# Fitting a nanobody to the Dr hemagglutinin structural subunit

The target is the Dr hemagglutinin structural subunit of Escherichia coli: GFTPSGTTGTTKLTVTEECQVRVGDLTVAKTRGQLTDAAPIGPVTVQALGCDARQVALKADTDNFEQGKFFLISDNNRDKLYVNIRPTDNSAWTTDNGVFYKNDVGSWGGIIGIYVDGQQTNTPPGNYTLTLTGGYWAK

The starting nanobody is: EVQLVESGGGLVQPGRSLTLSCAASGSISSNTIDGWYRQAPGKQRELVAAIFEDSTNYADSVKGRFTISRDNAKNSIYLQMNSLRPEDTALYYCARFILGRKVTNYWGQGTQVTVSS

This is the structural model for those sequences.
């Protein structure tokens, strides 16, 4: 029979999805007067690896999307800065309930532009945040 | 209107360093993003590094080894590549994106980097 006379070893395996979509941070400062319609806020880098058979997607937090519109939210949750999200290449993307997804399958490495949506030069000063999580769209 | 010309590629041994340069023509605006992309044979083109104002972003595979910089006076973009590995072998492209109502994209022709013993 078996008599224990040694140490124990452990095997650990982490299993992940092949498609990984990473979203870069952007920190930028704008004056109120710069918040004119269609003014660029700046770029968000996106890196999709292993996504050849997947539709790359970005999902806004529920506090950053309402009634078909994306917005940055102030730290006190009182003020919104409405924005459009657009790719910097000519790829086609669709918005569905806070998810911005690429229409064609395939890995994608590029830049998403964030733009002011409508004249908002009266936006109260403060810190405004939009949180996007990378993933893929299943249809 | 904007032209981008890369230089500095070549054949190097693993562990060595290279500096890529990208000479750009035309004006620089405040909404200009510059970046380096790479494409290995049989693989998709991937973002390596990007610079916008004072912000930089890097692919996870190159963080800590590669550094992007930009000299606005010379209209030049640089990629310092340290501790090169065989998997860094690729055609490296300089790219410039101008954010406006319509995004304007410019790409260089590429410079080959080969890391091999």
């Amino acid at each position: 029979g078996f008599t224990p006379s040694g140490t124990t070893g452990t095997t650990k395996l982490t299993v992940t999805e092949e498609c990984q979509v990473r979203v870069g941070d952007l920190t930028v400062a704008k004056t109120r007067g710069q918040l004119t319609d269609a003014a660029p806020i700046g770029p968000v880098t996106v890196q999709a690896l292993g996504c050849d058979a997947r539709q790359v997607a970005l999902k806004a937090d529920t506090d950053n999307f309402e009634q078909g519109k994306f917005f940055l939210i102030s730290d006190n949750n009182r003020d919104k800065l409405y924005v459009n999200i657009r790719p910097t290449d000519n790829s086609a993307w669709t918005t569905d309930n806070g998810v911005f997804y690429k229409n064609d399958v395939g890995s994608w490495g590029g830049i998403i532009g964030i733009y002011v949506d409508g004249q908002q030069t009266n936006t109260p000063p403060g810190n405004y945040t939009l949180t996007l999580t990378g993933g893929y769209w299943a249809k | 209107e904007v032209q981008l010309v890369e230089s500095g590629g070549g054949l190097v041994q693993p562990g060595r360093s290279l500096t890529l340069s990208c000479a750009a023509s035309g004006s620089i605006s405040s909404n200009t993003i510059d970046g380096w992309y790479r494409q290995a044979p049989g693989k998709q083109r991937e973002l390596v590094a990007a610079i916008f104002e004072d912000s930089t972003n890097y692919a996870d595979s190159v963080k800590g080894r590669f550094t992007i910089s930009r000299d606005n006076a010379k209209n030049s973009i640089y990629l310092q590549m340290n501790s090169l590995r065989p998997e860094d072998t690729a055609l490296y492209y300089c790219a410039r994106f101008i954010l406006g109502r319509k995004v304007t994209n410019y790409w260089g022709q590429g410079t080959q980097v080969t890391v091999s013993s």

The site spans several target strands, including Ile41 to Thr45, Arg86, Ile111 and Tyr115, with loops contributing Asp25, Pro40, Thr88 and Asn90. Numbering is sequential along each chain and follows no antibody scheme. All structures and binding changes here are computed, with nothing measured. The starting nanobody, which has no reliable predicted placement on the target, serves as the first lead.

## CDR2 and CDR3

Trial 1 evaluates N57H in CDR2, and the variant is predicted to bind about as tightly as the current lead. His57 rests against target Pro43 and Thr45, but there is no dependable earlier pose to compare it with. Asn57 stays.

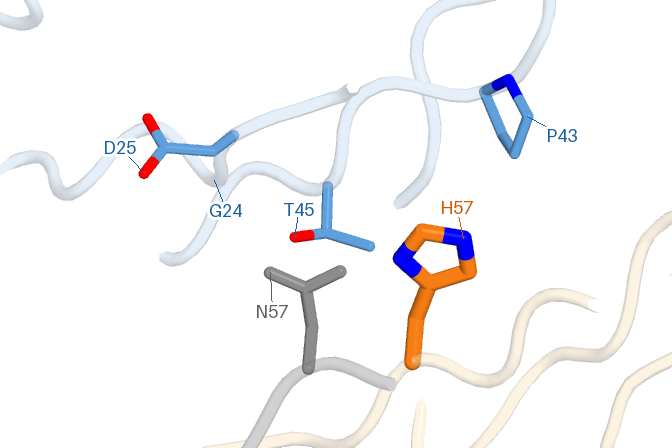
N57H beside target Gly24, Asp25, Pro43 and Thr45, with the old side chain gray, the new one orange and target residues blue. The close-ups each come from a single predicted structure, whose polar contacts are dashed; the text follows the consensus of the predictions, so the two can differ.

The V103S variant, in CDR3, is expected to show binding on par with the current lead. Serine supplies a hydroxyl that valine lacks and hydrogen-bonds to target Tyr115. That bond brings no evident advantage, and Val103 stays.

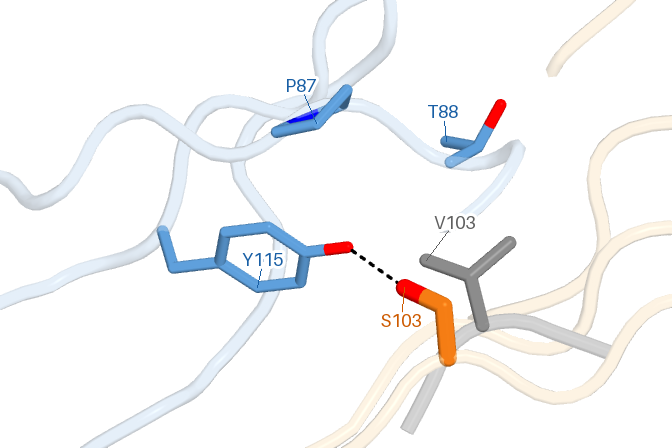
V103S with target Pro87, Thr88 and Tyr115.

With D54S/T104N, the binder is expected to bind more tightly. It now has a credible pose, although neither Ser54 in CDR2 nor Asn104 in CDR3 touches the target consistently. The contacts do not explain the gain, and neither substitution can be credited alone. Both carry forward.

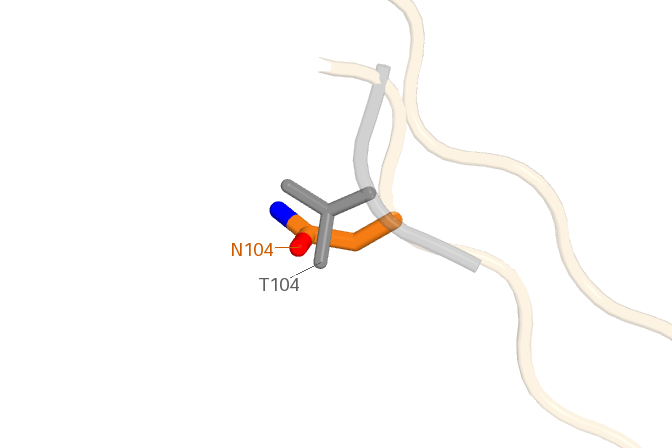
T104N, with no target residue near enough to draw.

Trial 4, R101Y in CDR3, comes out as no real change in predicted binding. Arg101 lies against target Ala38; tyrosine keeps that contact and adds a hydrogen bond to target Asp37. The pose also moves, so binder Leu47 gains packing against target Gly110 and Ile111 but loses its backbone hydrogen bond to target Gln47. Such trades may cancel out, and the substitution is dropped.

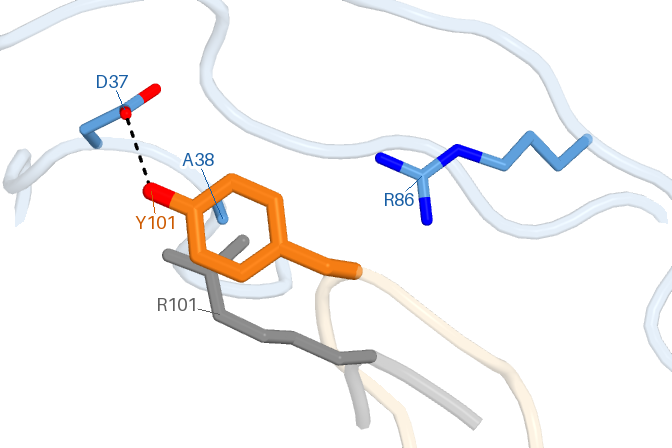
R101Y with target Asp37, Ala38 and Arg86.

Trial 5 evaluates R101S, giving a binder predicted to be tighter than the current lead. Serine gives up target Ala38 and only grazes target Arg86, while binder Gln44 picks up target Ser107. Since arginine and tyrosine fare alike, reduced bulk is a likelier explanation than loss of charge alone. Ser101 carries forward.

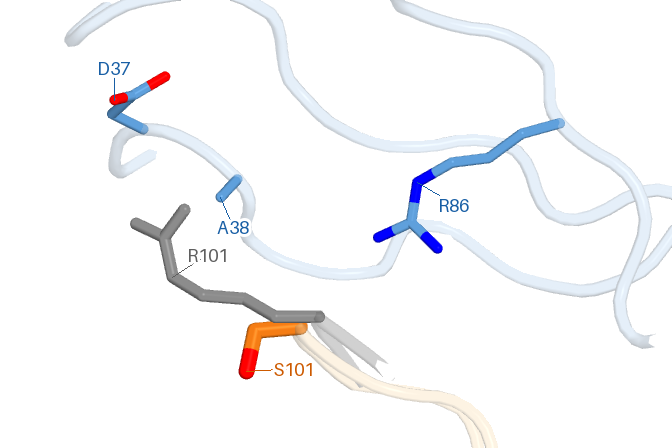
R101S with target Asp37, Ala38 and Arg86.

The F97M variant, also in CDR3, is predicted to show weaker binding than the current lead. Phe97 sits against target Ile111, whereas methionine only brushes that residue and target Thr88. Binder Leu47 and Asn57 also lose hydrogen bonds. A rigid ring probably seats on this nonpolar spot better than a flexible chain, and Phe97 stays.

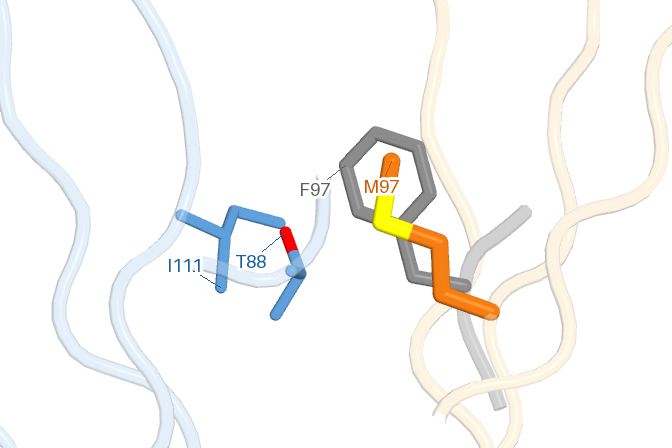
F97M with target Thr88 and Ile111.

With Y58A in CDR2, the binder is expected to bind far less tightly. Tyr58 has no persistent target contact, yet without its ring the nanobody can no longer be placed reliably. It may support the binder's own structure, though the contacts cannot show that. Tyr58 stays.

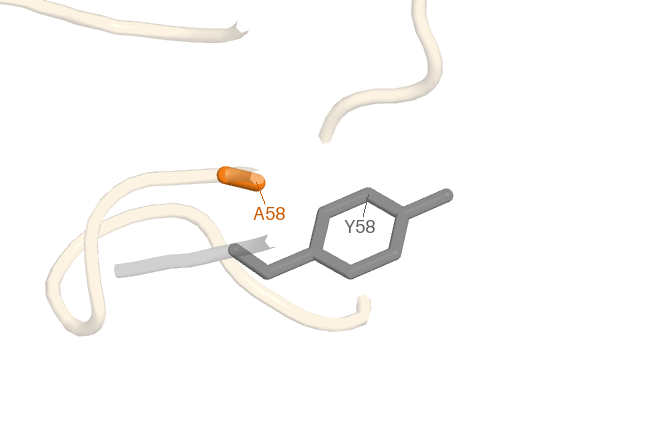
Y58A, with no target residue near enough to draw.

Trial 8, S55A in CDR2, comes out as a large predicted regression. Ser55 hydrogen-bonds to the backbone of target Thr27. Alanine lacks the hydroxyl, and the variant has no well-defined pose, suggesting that the current arrangement depends on this polar anchor. Ser55 stays.

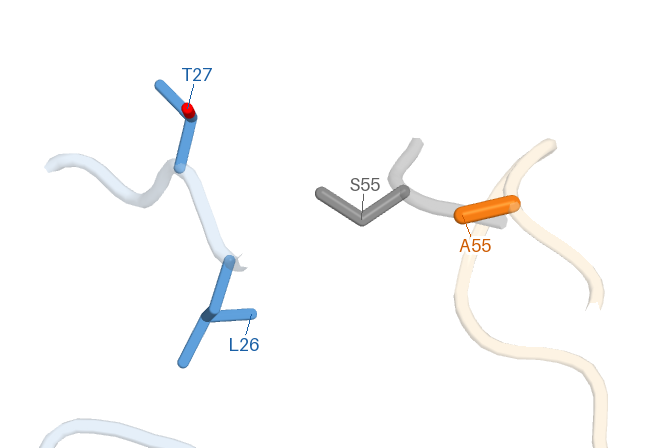
S55A with target Leu26 and Thr27.

## The target's Thr88 loop and Gly42–Pro43 strand

Trial 9 evaluates N105Q in CDR3, and the result is a looser predicted binder than the current lead. Both amides hydrogen-bond to the backbone of target Thr88, and binder Gly100 even gains a backbone hydrogen bond to target Tyr115. The contacts leave the decline unexplained. Asn105 stays.

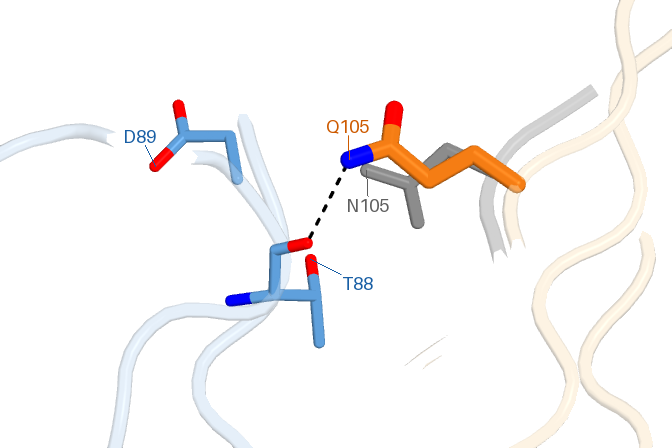
N105Q with target Thr88 and Asp89.

The F52D variant, in CDR2, is predicted to show far stronger binding than the current lead. Phe52 contacts target Leu26, Val28, Gly42 and Pro43, while aspartate keeps only the last two. The nanobody shifts, shedding some contacts but bringing its Leu47 onto target Ile111 and its Ala50 onto target Pro43 and Ile111. The bulky ring may have been holding these nonpolar surfaces apart. Asp52 carries forward.

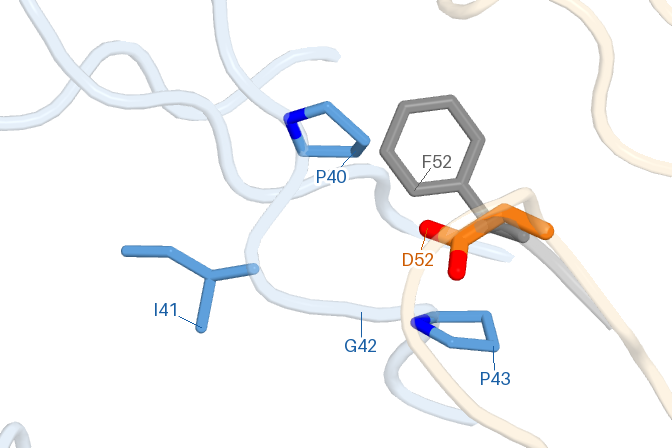
F52D, with the old binder laid onto the new pose, beside target Pro40, Ile41, Gly42 and Pro43.

With I51S next door, the binder is expected to bind far less tightly. Ile51 only skims target Pro43, but the serine variant has no trustworthy placement. This isoleucine typically faces into a nanobody's core, so a small polar replacement plausibly unsettles CDR2. Ile51 stays.

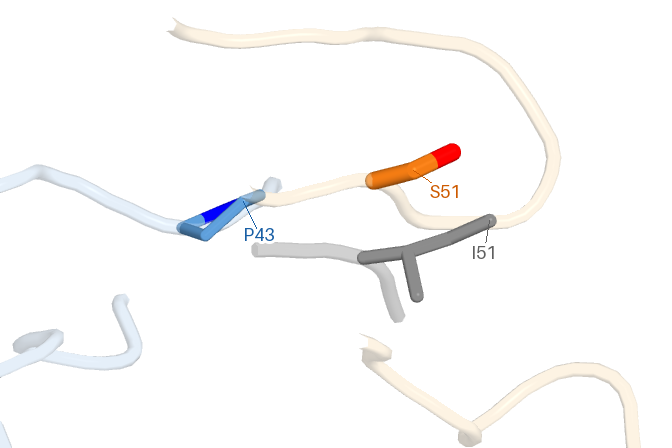
I51S with target Pro43.

Trial 12, N105E, comes out level with the current lead in predicted binding. Asn105 hydrogen-bonds to the backbone of target Thr88 and leans on target Asn90. Glutamate keeps the packing and bonds instead to the backbone and side chain of Asn90. Those replacement bonds may explain why it is tolerated where the similarly sized glutamine is not, although the two trials start from different poses. Asn105 stays.

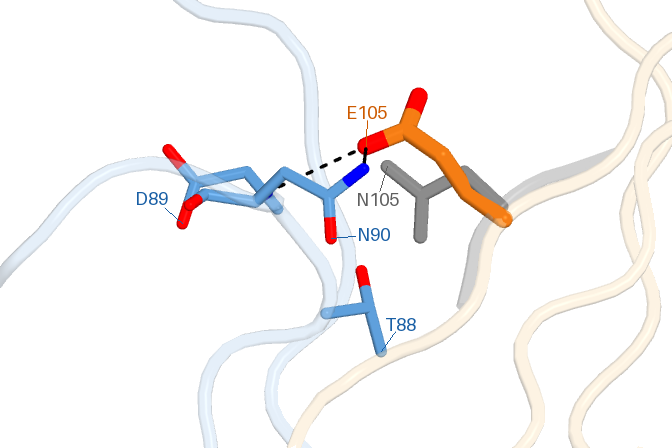
N105E with target Thr88, Asp89 and Asn90.

Trial 13 evaluates S55V, and the binder is predicted to be about as tight as the current lead. In the shifted pose, Ser55 no longer bonds to target Thr27 and makes only glancing contacts, which may be why its hydroxyl is now dispensable. Valine fits against target Val28, Gly42 and Pro43, but binder Gln44 and Ser54 lose hydrogen bonds. Ser55 stays.

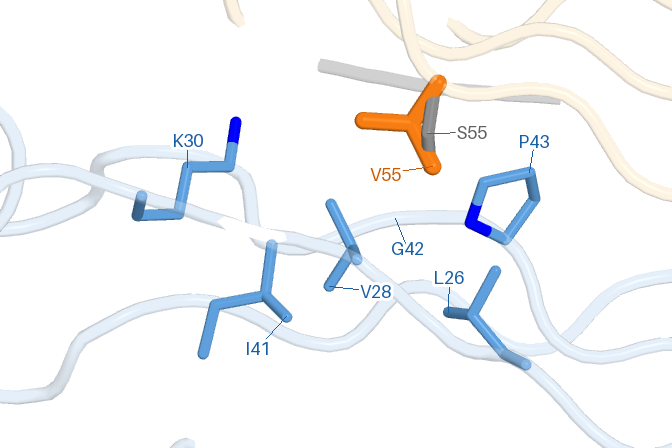
S55V with target Leu26, Val28, Lys30 and Ile41 to Pro43.

The D52L variant is expected to show stronger binding than the current lead. Leucine keeps aspartate's contacts with target Gly42 and Pro43 and also reaches target Pro40 and Tyr115. In CDR1, Ser30 gains a backbone hydrogen bond to target Tyr115 and Asn31 bonds to target Arg86, though binder Gln44 and Ser54 lose hydrogen bonds. Taken together, phenylalanine, aspartate and leucine suggest that this patch suits a nonpolar side chain provided it is compact enough. Leu52 carries forward.

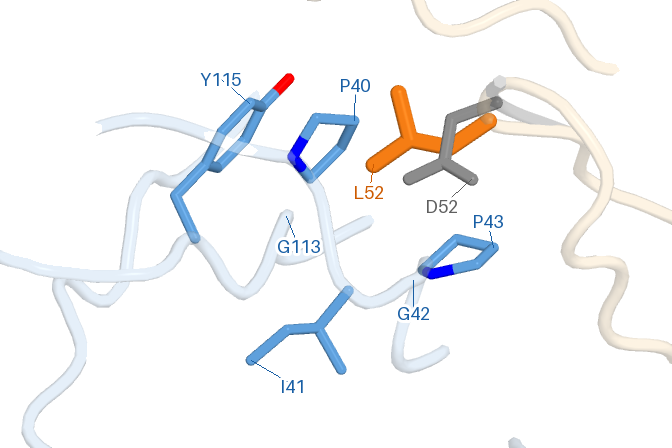
D52L with target Pro40 to Pro43, Gly113 and Tyr115.

## The loops around target Pro40 and Asn90

With E53V in CDR2, the binder is expected to bind less tightly. Both side chains lie against target Pro40, and binder Asn57 gains contact with target Leu26, so the contacts offer no clear cause. Valine's beta branching or the lost charge could be responsible. Glu53 stays.

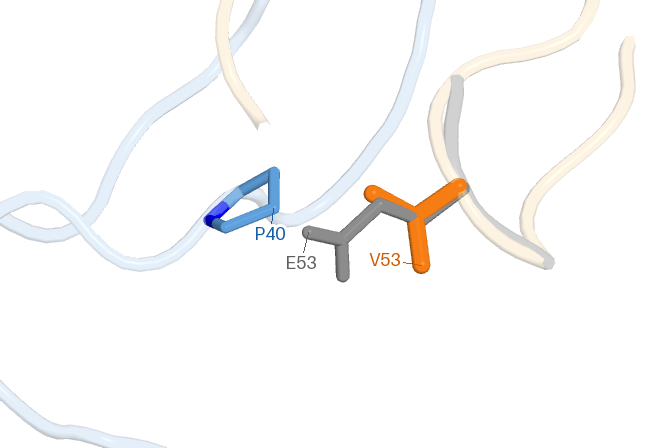
E53V with target Pro40.

Trial 16, S30Y in CDR1, comes out as essentially no change in predicted binding. Tyrosine retains the contact with target Pro40 and the backbone hydrogen bond to target Tyr115. It also reaches target Ala39, and CDR3 gains contacts with target Asn90, without apparent benefit. A backbone bond needs no particular side chain, which may explain the tolerance. Ser30 stays.

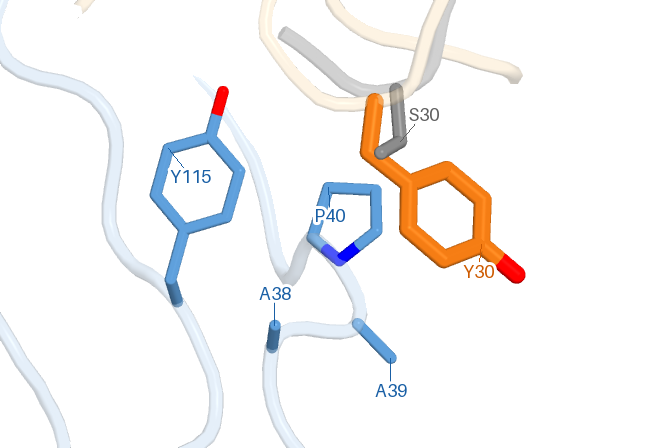
S30Y with target Ala38, Ala39, Pro40 and Tyr115.

Trial 17 evaluates N104T, a return to the starting residue, and predicted binding is about as tight as the current lead's. Asn104 by now hydrogen-bonds to target Asn90 and the backbone of target Thr88, whereas threonine makes no lasting contact. New framework contacts from Tyr37 and Gln44 may compensate. Asn104 stays but looks dispensable here, which does not settle its role in the earlier double substitution.

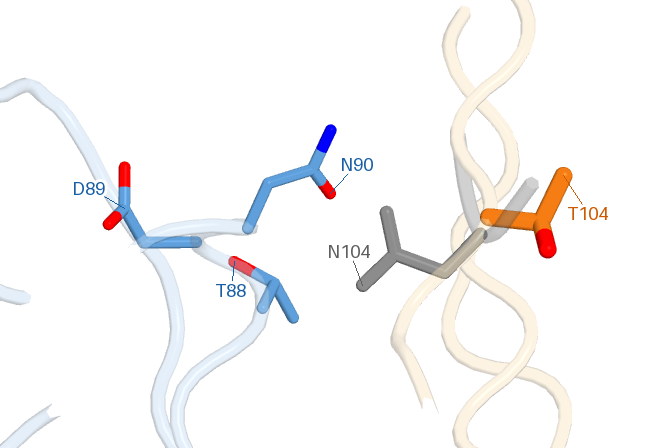
N104T with target Thr88, Asp89 and Asn90.

## The whole interface

The best design carries F52L/D54S/R101S/T104N and is predicted to bind far better than the start, in a well-defined pose: EVQLVESGGGLVQPGRSLTLSCAASGSISSNTIDGWYRQAPGKQRELVAAILESSTNYADSVKGRFTISRDNAKNSIYLQMNSLRPEDTALYYCARFILGSKVNNYWGQGTQVTVSS

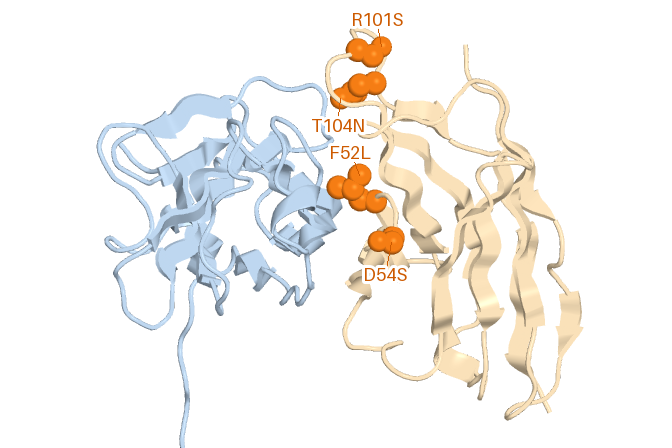
The final complex, with the target pale blue, the binder pale orange and side chains that differ from the start as orange spheres.

The predictions favor a nonpolar center. Binder Leu52 covers target Pro40, Gly42, Pro43 and Tyr115, while binder Ile33, Leu47, Ala50 and Phe97 gather around target Ile111. Binder Leu99 extends the packing to target Arg86, Thr88 and Tyr115. Among the residues tried, position 52 does best with a medium-sized aliphatic chain and position 97 with an aromatic ring.

Polar contacts surround that center. Binder Tyr37, Ser55, Asn57 and Asn104 hydrogen-bond to the target backbone, binder Asn31 bonds to target Arg86, and binder Asp60 forms a salt bridge with target Arg22.

Elsewhere on the binder, the predictions favor a small residue at 101 and keeping Ile51 and Tyr58, however little they touch the target. They disfavor phenylalanine at 52, valine at 53, methionine at 97, glutamine at 105 and, at least in the earlier pose, alanine at 55. Extra contacts at the rim do not by themselves promise tighter predicted binding.